The starting design is an 87-residue minibinder directed at a DUF4254 domain-containing protein. All structures and binding outcomes described here come from computational prediction, and none has been measured.

Target sequence: MIITSSKILSIFSDFIKNPKGDRMSDDEVQRLVYLIVKANKILWDLEDSARLSELGDKHIAEAKRNIDIHNQQRNELIREIDTALARLLDVSRGTESSFYSESPGMIIDRLSIIFIKLSVVQKITSFIKEGSLKLEYIDKEKILEGQIESIGNFLDLYMERLLKKEVFFEIQQPVKIYNDIRVKEYIKLVNNQGK

Starting binder sequence: MTLNELFENPEFKVAFRHQLNKLFGEGSFESIDDFEIFEEGDEVYFRTKDGKEYSFPADKFDEELLFFESPSILALIIKISVANARQ

The two are predicted to dock like this:
């Protein structure tokens, strides 16, 4: 019923190991967990591409636009995970409950990013034969594995606390100001009055 | 996506060249024509304009790695693989 960190990590692993397969579950939360690791993989690839100034300003601008689009999609997925979990766990502010500022969707998002990084480091490590470079990469693996374990253990406890009404979270509503025509007109007015 | 398909993309190859230069030294590869990378049979080949050729077992260049489609990761892996071959 309640998704566990172990199940979440298995979904991430299935995505990375089977890139051509569609392993999406009928379960809404499990499907959203798959979609967020996919979104973060796309963002990983785009961030790598955006660093390539030699491809010219048009390429960099296009990569940055695509990053903005996929960051918005990722934020929407975080909200969808939180909405689904809030419904399934009947999350509400109680008289004795504590507010947690980081929602379960944010934690799952962060886990997916760390998992992707670990997968990359593990693959690089497999090409290093021996020596101090190998030891450095093995240490990177251990750090990332420790982070996954710590965050995963916290998430499992967080789910239990939500079920017991000991804590609650709020689903963030997007506040958009960059495309508001009235704000754009105000900014133009202020800029014309300056210097 | 296969290794050969990735390196047939000129934009990917330009990005990879940039990353190679960071790892091998700026100016090492002035053009995407200064190197070739391809899989043939059970080997991946890295060939440079100065006549050097390296080969690596293809089984490590698997679908999981190529899924990332990353010039920076692949350049680092080639640098590591060349260092291994020079032992």
């Amino acid at each position: 019923m309640i998704i566990t960190s172990s199940k979440i990590l298995s979904i991430f692993s299935d995505f990375i190991k089977n890139p051509k397969g569609d392993r999406m579950s009928d379960d809404e939360v499990q499907r959203l967990v798959y979609l967020i690791v996919k979104a973060n993989k796309i963002l990983w690839d785009l961030e790598d591409s955006a660093r390539l100034s030699e491809l010219g300003d048009k390429h960099i601008a296009e990569a940055k636009r695509n990053i903005d689009i996929h960051n918005q999609q990722r934020n929407e997925l975080i909200r969808e995970i939180d909405t689904a979990l809030a419904r399934l766990l009947d999350v509400s502010r109680g008289t004795e409950s504590s507010f947690y500022s980081e929602s379960p969707g944010m934690i799952i998002d962060r886990l997916s990013i760390i998992f992707i990084k670990l997968s990359v480091v593990q693959k690089i490590t497999s090409f290093i034969k021996e020596g101090s470079l190998k030891l450095e990469y093995i240490d990177k693996e251990k750090i990332l594995e420790g982070q996954i374990e710590s965050i995963g253990n916290f998430l499992d406890l967080y789910m239990e606390r939500l079920l017991k009404k000991e804590v609650f979270f709020e689903i963030q509503q997007p506040v958009k100001i960059y495309n508001d025509i009235r704000v754009k007109e105000y900014i133009k007015l202020v800029n014309n009055q300056g210097k | 996506m296969t290794l050969n398909e990735l390196f047939e993309n000129p934009e990917f190859k330009v990005a990879f060249r940039h990353q190679l230069n960071k790892l091998f030294g700026e100016g090492s590869f002035e053009s995407i024509d200064d190197f070739e990378i391809f899989e043939e049979g059970d080997e991946v080949y890295f060939r440079t304009k100065d006549g050097k050729e390296y080969s690596f077992p293809a089984d490590k260049f698997d679908e999981e790695l190529l899924f990332f489609e990353s010039p920076s990761i692949l350049a680092l892996i080639i640098k590591i693989s060349v260092a291994n071959a020079r032992q």

The binder sits against a mostly helical surface. Its helix 2 lies beside target Leu52, Glu54 and Leu55, while helix 3 places Phe67 and Phe68 near target Lys41. Binder helix 4 runs along target Val120, Ile124, Phe127 and Ile128, and the loop before helix 3 also reaches Phe127. Polar links include hydrogen bonds from binder Ser70 and Ser72 to target Asp48.

Each candidate carries substitutions in the binder and is compared with the parent sequence, meaning the best design up to that point.

## Candidate 1: H18R/S28A/I73D

Binder His18, in helix 2, hydrogen-bonds to target Glu54, and Ile73, in helix 4, rests against target Val120. Ser28 lies in a binder loop with no stable target contact. The candidate scores far below the starting design, and no reliable binding mode emerges. Placing a carboxylate against a nonpolar valine is a plausible cause, although the three substitutions cannot be separated.

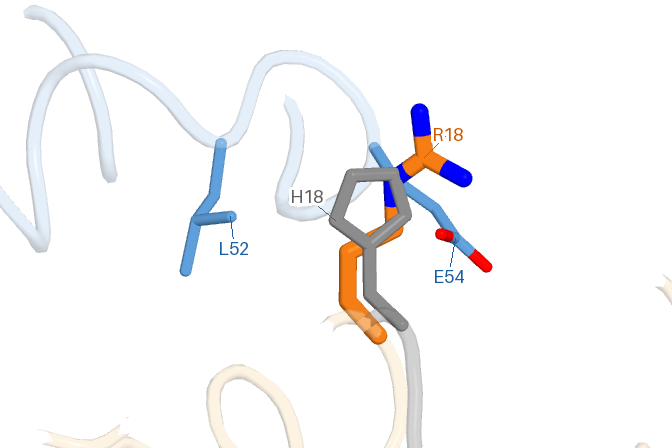
H18R near target Leu52 and Glu54, with the old side chain in gray, the new one in orange and target residues in blue. Throughout, dashed lines are the polar contacts of just the one model drawn; the discussion ignores those that don't recur across predictions.

## Candidate 2: K60Y

Lys60, in the loop before binder helix 3, touches target Phe127 and hydrogen-bonds to the backbone of target Ser126. Tyrosine here is predicted to be severely damaging. The binder can no longer be placed with confidence, perhaps because a rigid ring fits poorly where a slender, flexible chain lay.

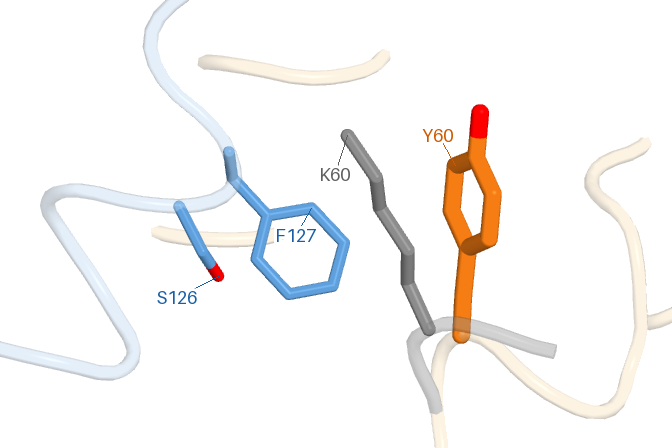
K60Y beside target Ser126 and Phe127.

## Candidate 3: N84K

Near the end of binder helix 4, Asn84 hydrogen-bonds to the backbone of target Phe127 and leans on target Lys129. Computed binding goes down sharply with lysine, and the arrangement of the complex becomes uncertain. The substitution removes a neutral amide and brings a positive charge near a target lysine, either of which could be costly.

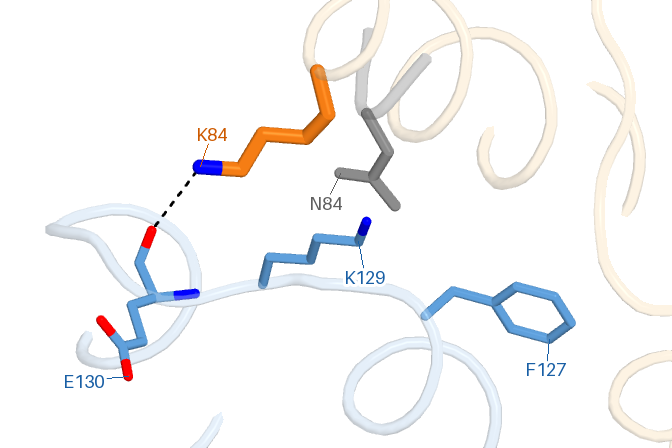
N84K with target Phe127, Lys129 and Glu130.

## Candidate 4: E64T

Glu64, in binder helix 3, lies against target Ile16 and Lys123. The threonine variant is expected to be a weaker binder. Thr64 only grazes target Ile16, Lys17 and Lys123, which suggests that it lacks the necessary reach. It also gives up a negative charge near two lysines.

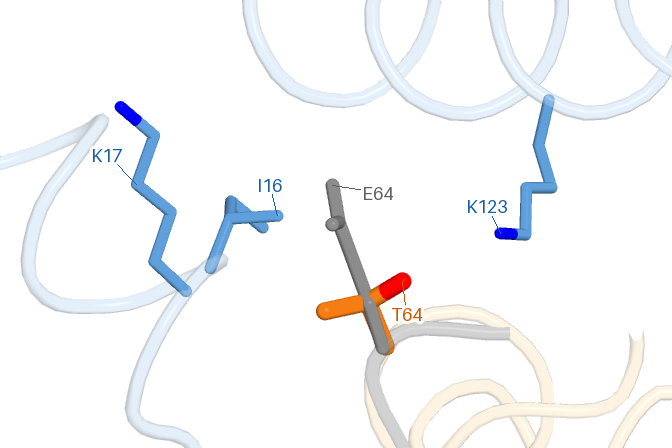
E64T with target Ile16, Lys17 and Lys123.

## Candidate 5: F61I/F68L/L76I

Binder loop residue Phe61 contacts target Phe127. In helix 3, Phe68 nestles against target Lys41, Ile116 and Val120, and in helix 4, Leu76 meets target Ile124. This candidate is a much poorer predicted binder, with no dependable docking geometry. All three positions remain hydrophobic, so size and shape probably matter at one or more of them.

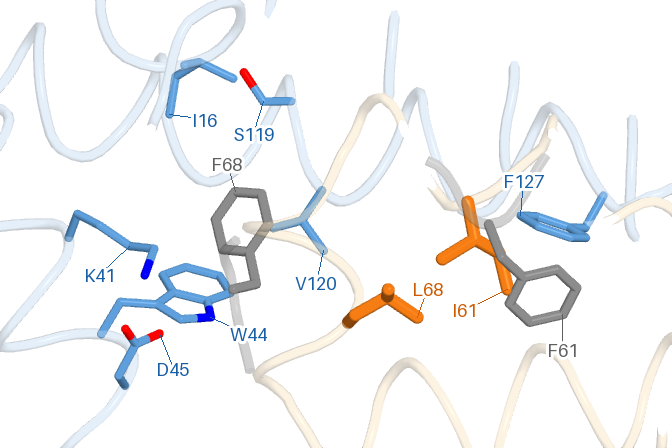
F68L and F61I overlaid on the parent pose, with target residues including Lys41, Trp44, Val120 and Phe127.

## Candidate 6: F68P

Here binder Phe68, the partner of target Lys41, Ile116 and Val120, is changed alone. Proline scores far below the parent sequence and leaves the binder's position unresolved. It both removes the aromatic ring and lacks the backbone NH used in helical hydrogen bonding, so lost packing and a distorted helix 3 may each contribute.

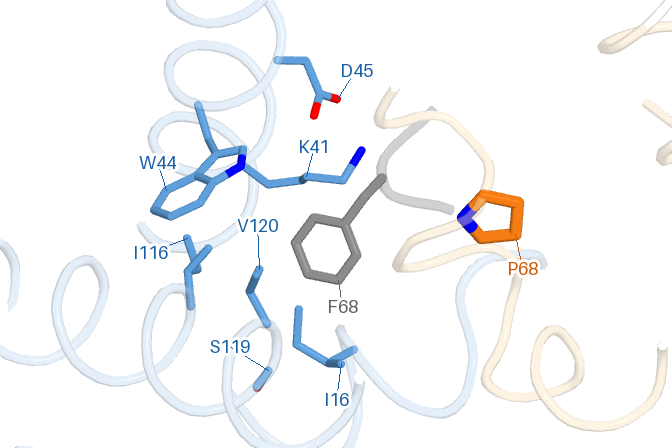
F68P overlaid on the parent pose, with target residues including Lys41, Trp44, Ile116 and Val120.

## Candidate 7: V14Y/E64Q/F67W

Binder Val14, in helix 2, touches target Leu55, and binder Glu64 touches target Ile16 and Lys123. Phe67, in helix 3, contacts target Phe15, Pro19 and Lys41, with a backbone hydrogen bond to that lysine. Computed binding goes down for the combination.

Tyr14 and Trp67 keep the earlier contacts, and Trp67 adds target Ile16. However, Gln64 loses target Lys123, and binder His18 loses its hydrogen bond to target Glu54. The larger rings apparently do not offset these losses.

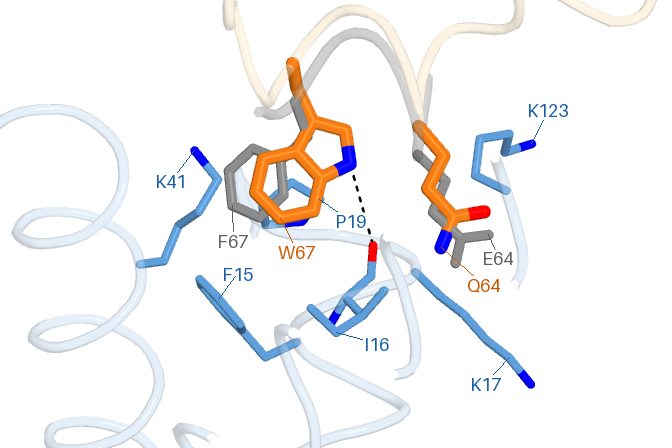
F67W and E64Q with target Phe15, Ile16, Lys17, Pro19, Lys41 and Lys123.

## Candidate 8: E64N/S70V/I80E

Binder Glu64 contacts target Ile16 and Lys123, loop residue Ser70 hydrogen-bonds to target Asp48, and Ile80 in helix 4 covers target Phe127 and Ile128. The set is predicted to be highly damaging and yields no trustworthy complex. Each change has a possible cost: asparagine shortens the reach, valine has no hydroxyl to offer, and glutamate brings charge to a hydrophobic patch.

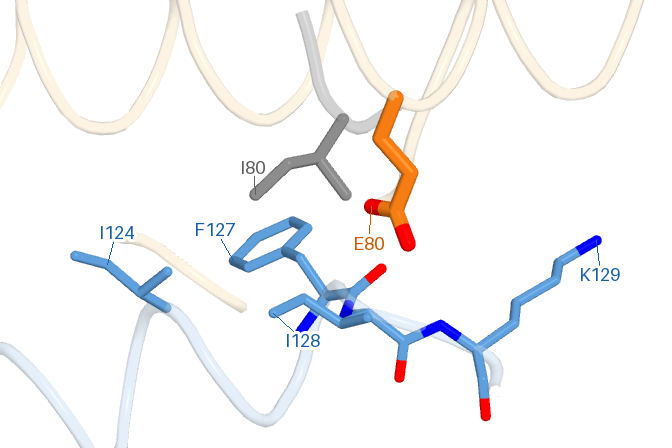
I80E overlaid on the parent pose, with target Ile124, Phe127, Ile128 and Lys129.

## Candidate 9: F68V

Valine replaces the ring that binder Phe68 sets against target Lys41, Ile116 and Val120. The result is expected to be a far weaker binder. Val68 makes no lasting target contact, and the bond between binder His18 and target Glu54 also disappears. Together with the proline result, this suggests that the site needs a large side chain and that hydrophobicity alone is insufficient.

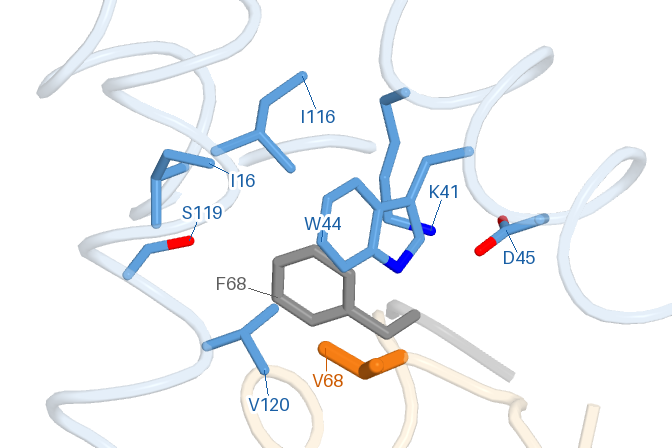
F68V with target residues including Lys41, Trp44, Ile116 and Val120.

## Candidate 10: N84Q

Binder Asn84, which bonds to the backbone of target Phe127 and touches target Lys129, is lengthened by one methylene group. The substitution is predicted to be advantageous.

Gln84 hydrogen-bonds to the backbones of both target Phe127 and Lys129 and lies against target Ile128 and Lys129, although binder Ile80 loses contact with Phe127. The longer amide probably reaches the target loop more easily, without the charge that lysine introduced. N84Q is carried forward into the parent sequence.

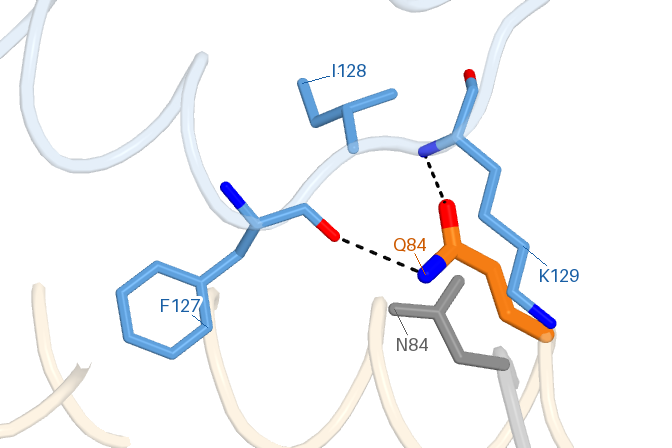
N84Q with target Phe127, Ile128 and Lys129.

## Candidate 11: R17A/K60Y/D62N

Binder Arg17, in helix 2, forms a salt bridge with target Glu54, as loop residue Asp62 does with target Lys123. Binder Lys60 engages target Ser126 and Phe127. The candidate scores far below the new parent sequence and has no well-defined bound position. K60Y was severely damaging alone and may suffice as an explanation, so the cost of removing the salt bridges remains unknown.

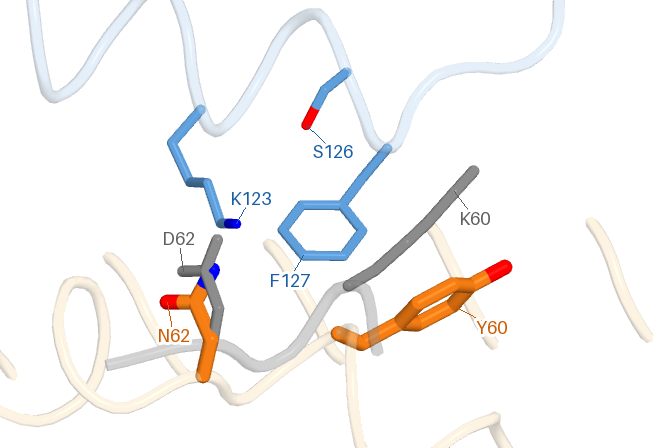
K60Y and D62N with target Lys123, Ser126 and Phe127.

## Candidate 12: H18G/I37V/K60Q

Binder His18 hydrogen-bonds to target Glu54, while Lys60 bonds to the backbone of target Ser126 and touches target Phe127. Ile37, in the binder's first strand, has no persistent target contact. Computed binding goes up.

Gly18 only brushes target Glu54, Val37 stays off the interface, and Gln60 keeps the Phe127 contact without the hydrogen bond. Elsewhere, binder Gln19 now bonds to target Glu54, Ala15 reaches target Leu55, and Phe68 gains target Trp44. Removing the histidine may let helix 2 settle differently, but no single change can be credited. All three join N84Q in the parent sequence.

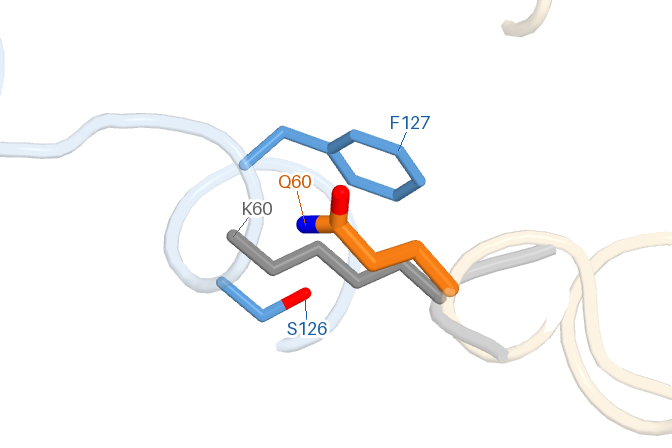
K60Q beside target Ser126 and Phe127.

## Candidate 13: I77N

Ile77, in binder helix 4, presses against target Phe127. Asparagine makes this a much poorer predicted binder, for which no convincing complex is found. A polar amide is probably an unsuitable replacement for the hydrocarbon surface that meets the ring.

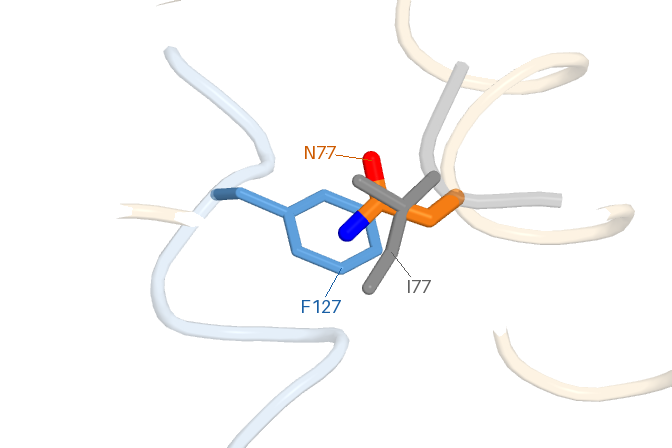
I77N beside target Phe127.

## Candidate 14: L76M

The neighboring binder residue, Leu76, contacts target Ile124. With methionine, computed binding goes down steeply. Met76 still touches Ile124, but binder Ile80 loses a contact it makes with target Leu133 in the parent sequence. Branched leucine may position helix 4 better, though these small contact changes do not explain so large a drop.

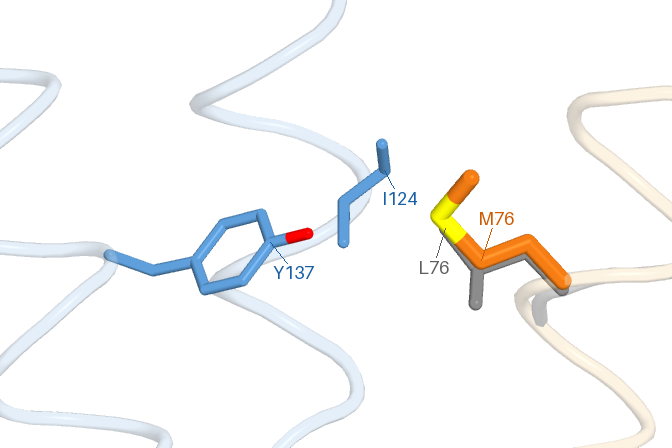
L76M with target Ile124 and Tyr137.

## Candidate 15: D59E

Asp59 lies in a binder loop and makes no sustained contact with the target. Glutamate is predicted to be tolerated, scoring about level with the parent sequence, and is not carried forward. Glu59 also stays clear of the target. Salt bridges appear from binder Lys22 to target Glu54 and from binder Glu64 to target Lys123, showing that extra modelled ion pairs need not improve the outcome.

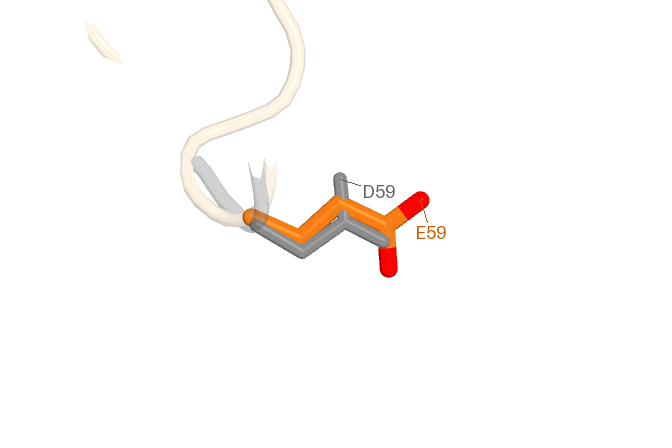
D59E, with no target residue near enough to be drawn.

## Candidate 16: S28T

Binder loop residue Ser28 has no regular partner on the target. Computed binding is essentially unchanged with threonine, and the parent sequence is retained. Thr28 finds no partner either, so the added methyl group presumably has little bearing on the interface.

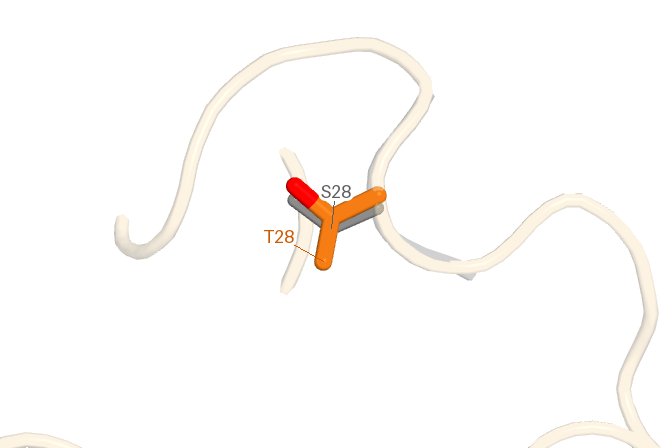
S28T, with no target residue within drawing range.

## Candidate 17: Q19R/F67D/I77M

Gln19, in binder helix 2, touches target Leu52 and hydrogen-bonds to target Glu54. Binder Phe67 contacts target Phe15, Pro19 and Lys41, and binder Ile77 meets target Phe127. The combination is predicted to be very damaging, and its binding mode cannot be assigned reliably. Trading an aromatic ring for a small acid at a largely nonpolar site is a likely contributor, although the other changes may also matter.

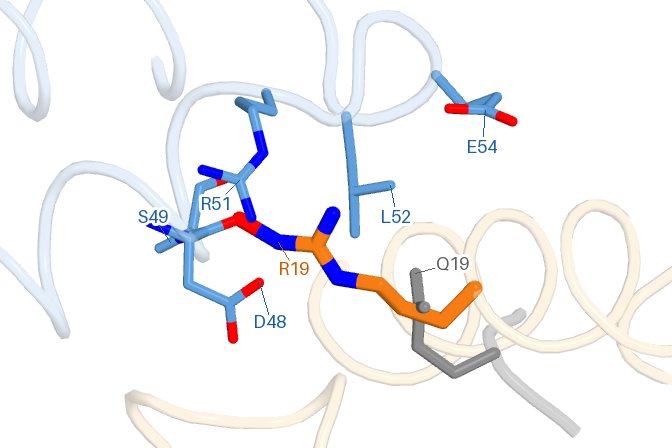
Q19R with target Asp48, Ser49, Arg51, Leu52 and Glu54.

## Candidate 18: G18R/Q60G/F67D

Binder Gly18 lightly touches target Glu54, Gln60 rests on target Phe127, and Phe67 lies against target Phe15, Pro19 and Lys41. The candidate scores far below the parent sequence.

Arg18 gains a salt bridge to target Glu54 and contact with target Leu52, but binder Gln19 loses both partners and Ala15 loses target Leu55. Gly60 merely skims target Lys123 and Phe127, while Asp67 retains only target Pro19. The new ion pair apparently cannot compensate for packing lost across the interface.

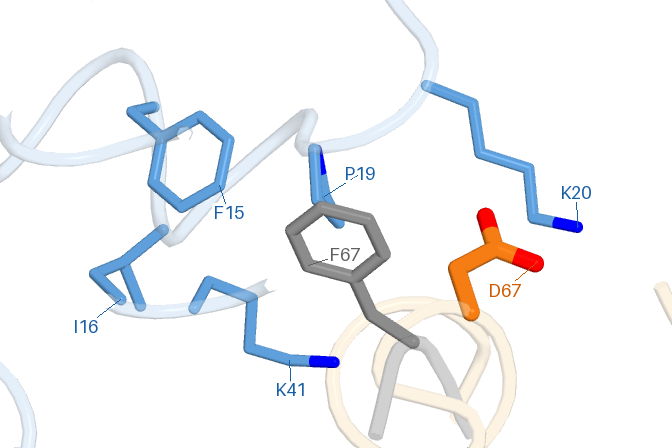
F67D with target Phe15, Ile16, Pro19, Lys20 and Lys41.

## Final design

The best design overall is candidate 12, which carries H18G/I37V/K60Q/N84Q and is expected to be a much stronger binder than the starting design. Its interface is predicted with confidence.

Final binder sequence: MTLNELFENPEFKVAFRGQLNKLFGEGSFESIDDFEVFEEGDEVYFRTKDGKEYSFPADQFDEELLFFESPSILALIIKISVAQARQ

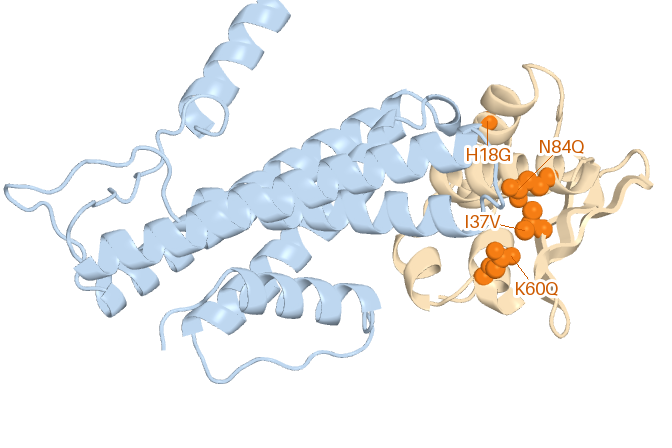
The final complex, with the target in pale blue, the binder in pale orange and side chains that differ from the start as orange spheres.

## What the predictions favor

The predictions favor a closely fitted hydrophobic core. In binder helix 3, this means phenylalanine at 67, against target Phe15, Pro19 and Lys41, and at 68, against target Lys41, Trp44, Ile116 and Val120. In helix 4, branched aliphatic residues at 73, 76, 77 and 80 follow the target surface from Val120 to Leu133, while binder Phe61 and Leu65 help enclose target Phe127.

Around this core, glutamine at binder position 84 is the one individually isolated gain, and it bonds to the target backbone. The best design also combines glutamine at 60 with glycine at 18, with binder Gln19 engaging target Glu54. Glutamate is preferred to threonine at 64. Binder Asp62 keeps its link to target Lys123, as do Ser70 and Ser72 to target Asp48, although none is tested alone.

The predictions argue against valine or proline at binder position 68, tyrosine at 60, lysine at 84, asparagine at 77 and even methionine at 76. Acidic residues at 67, 73 and 80 also appear best avoided, though that evidence comes only from combined substitutions.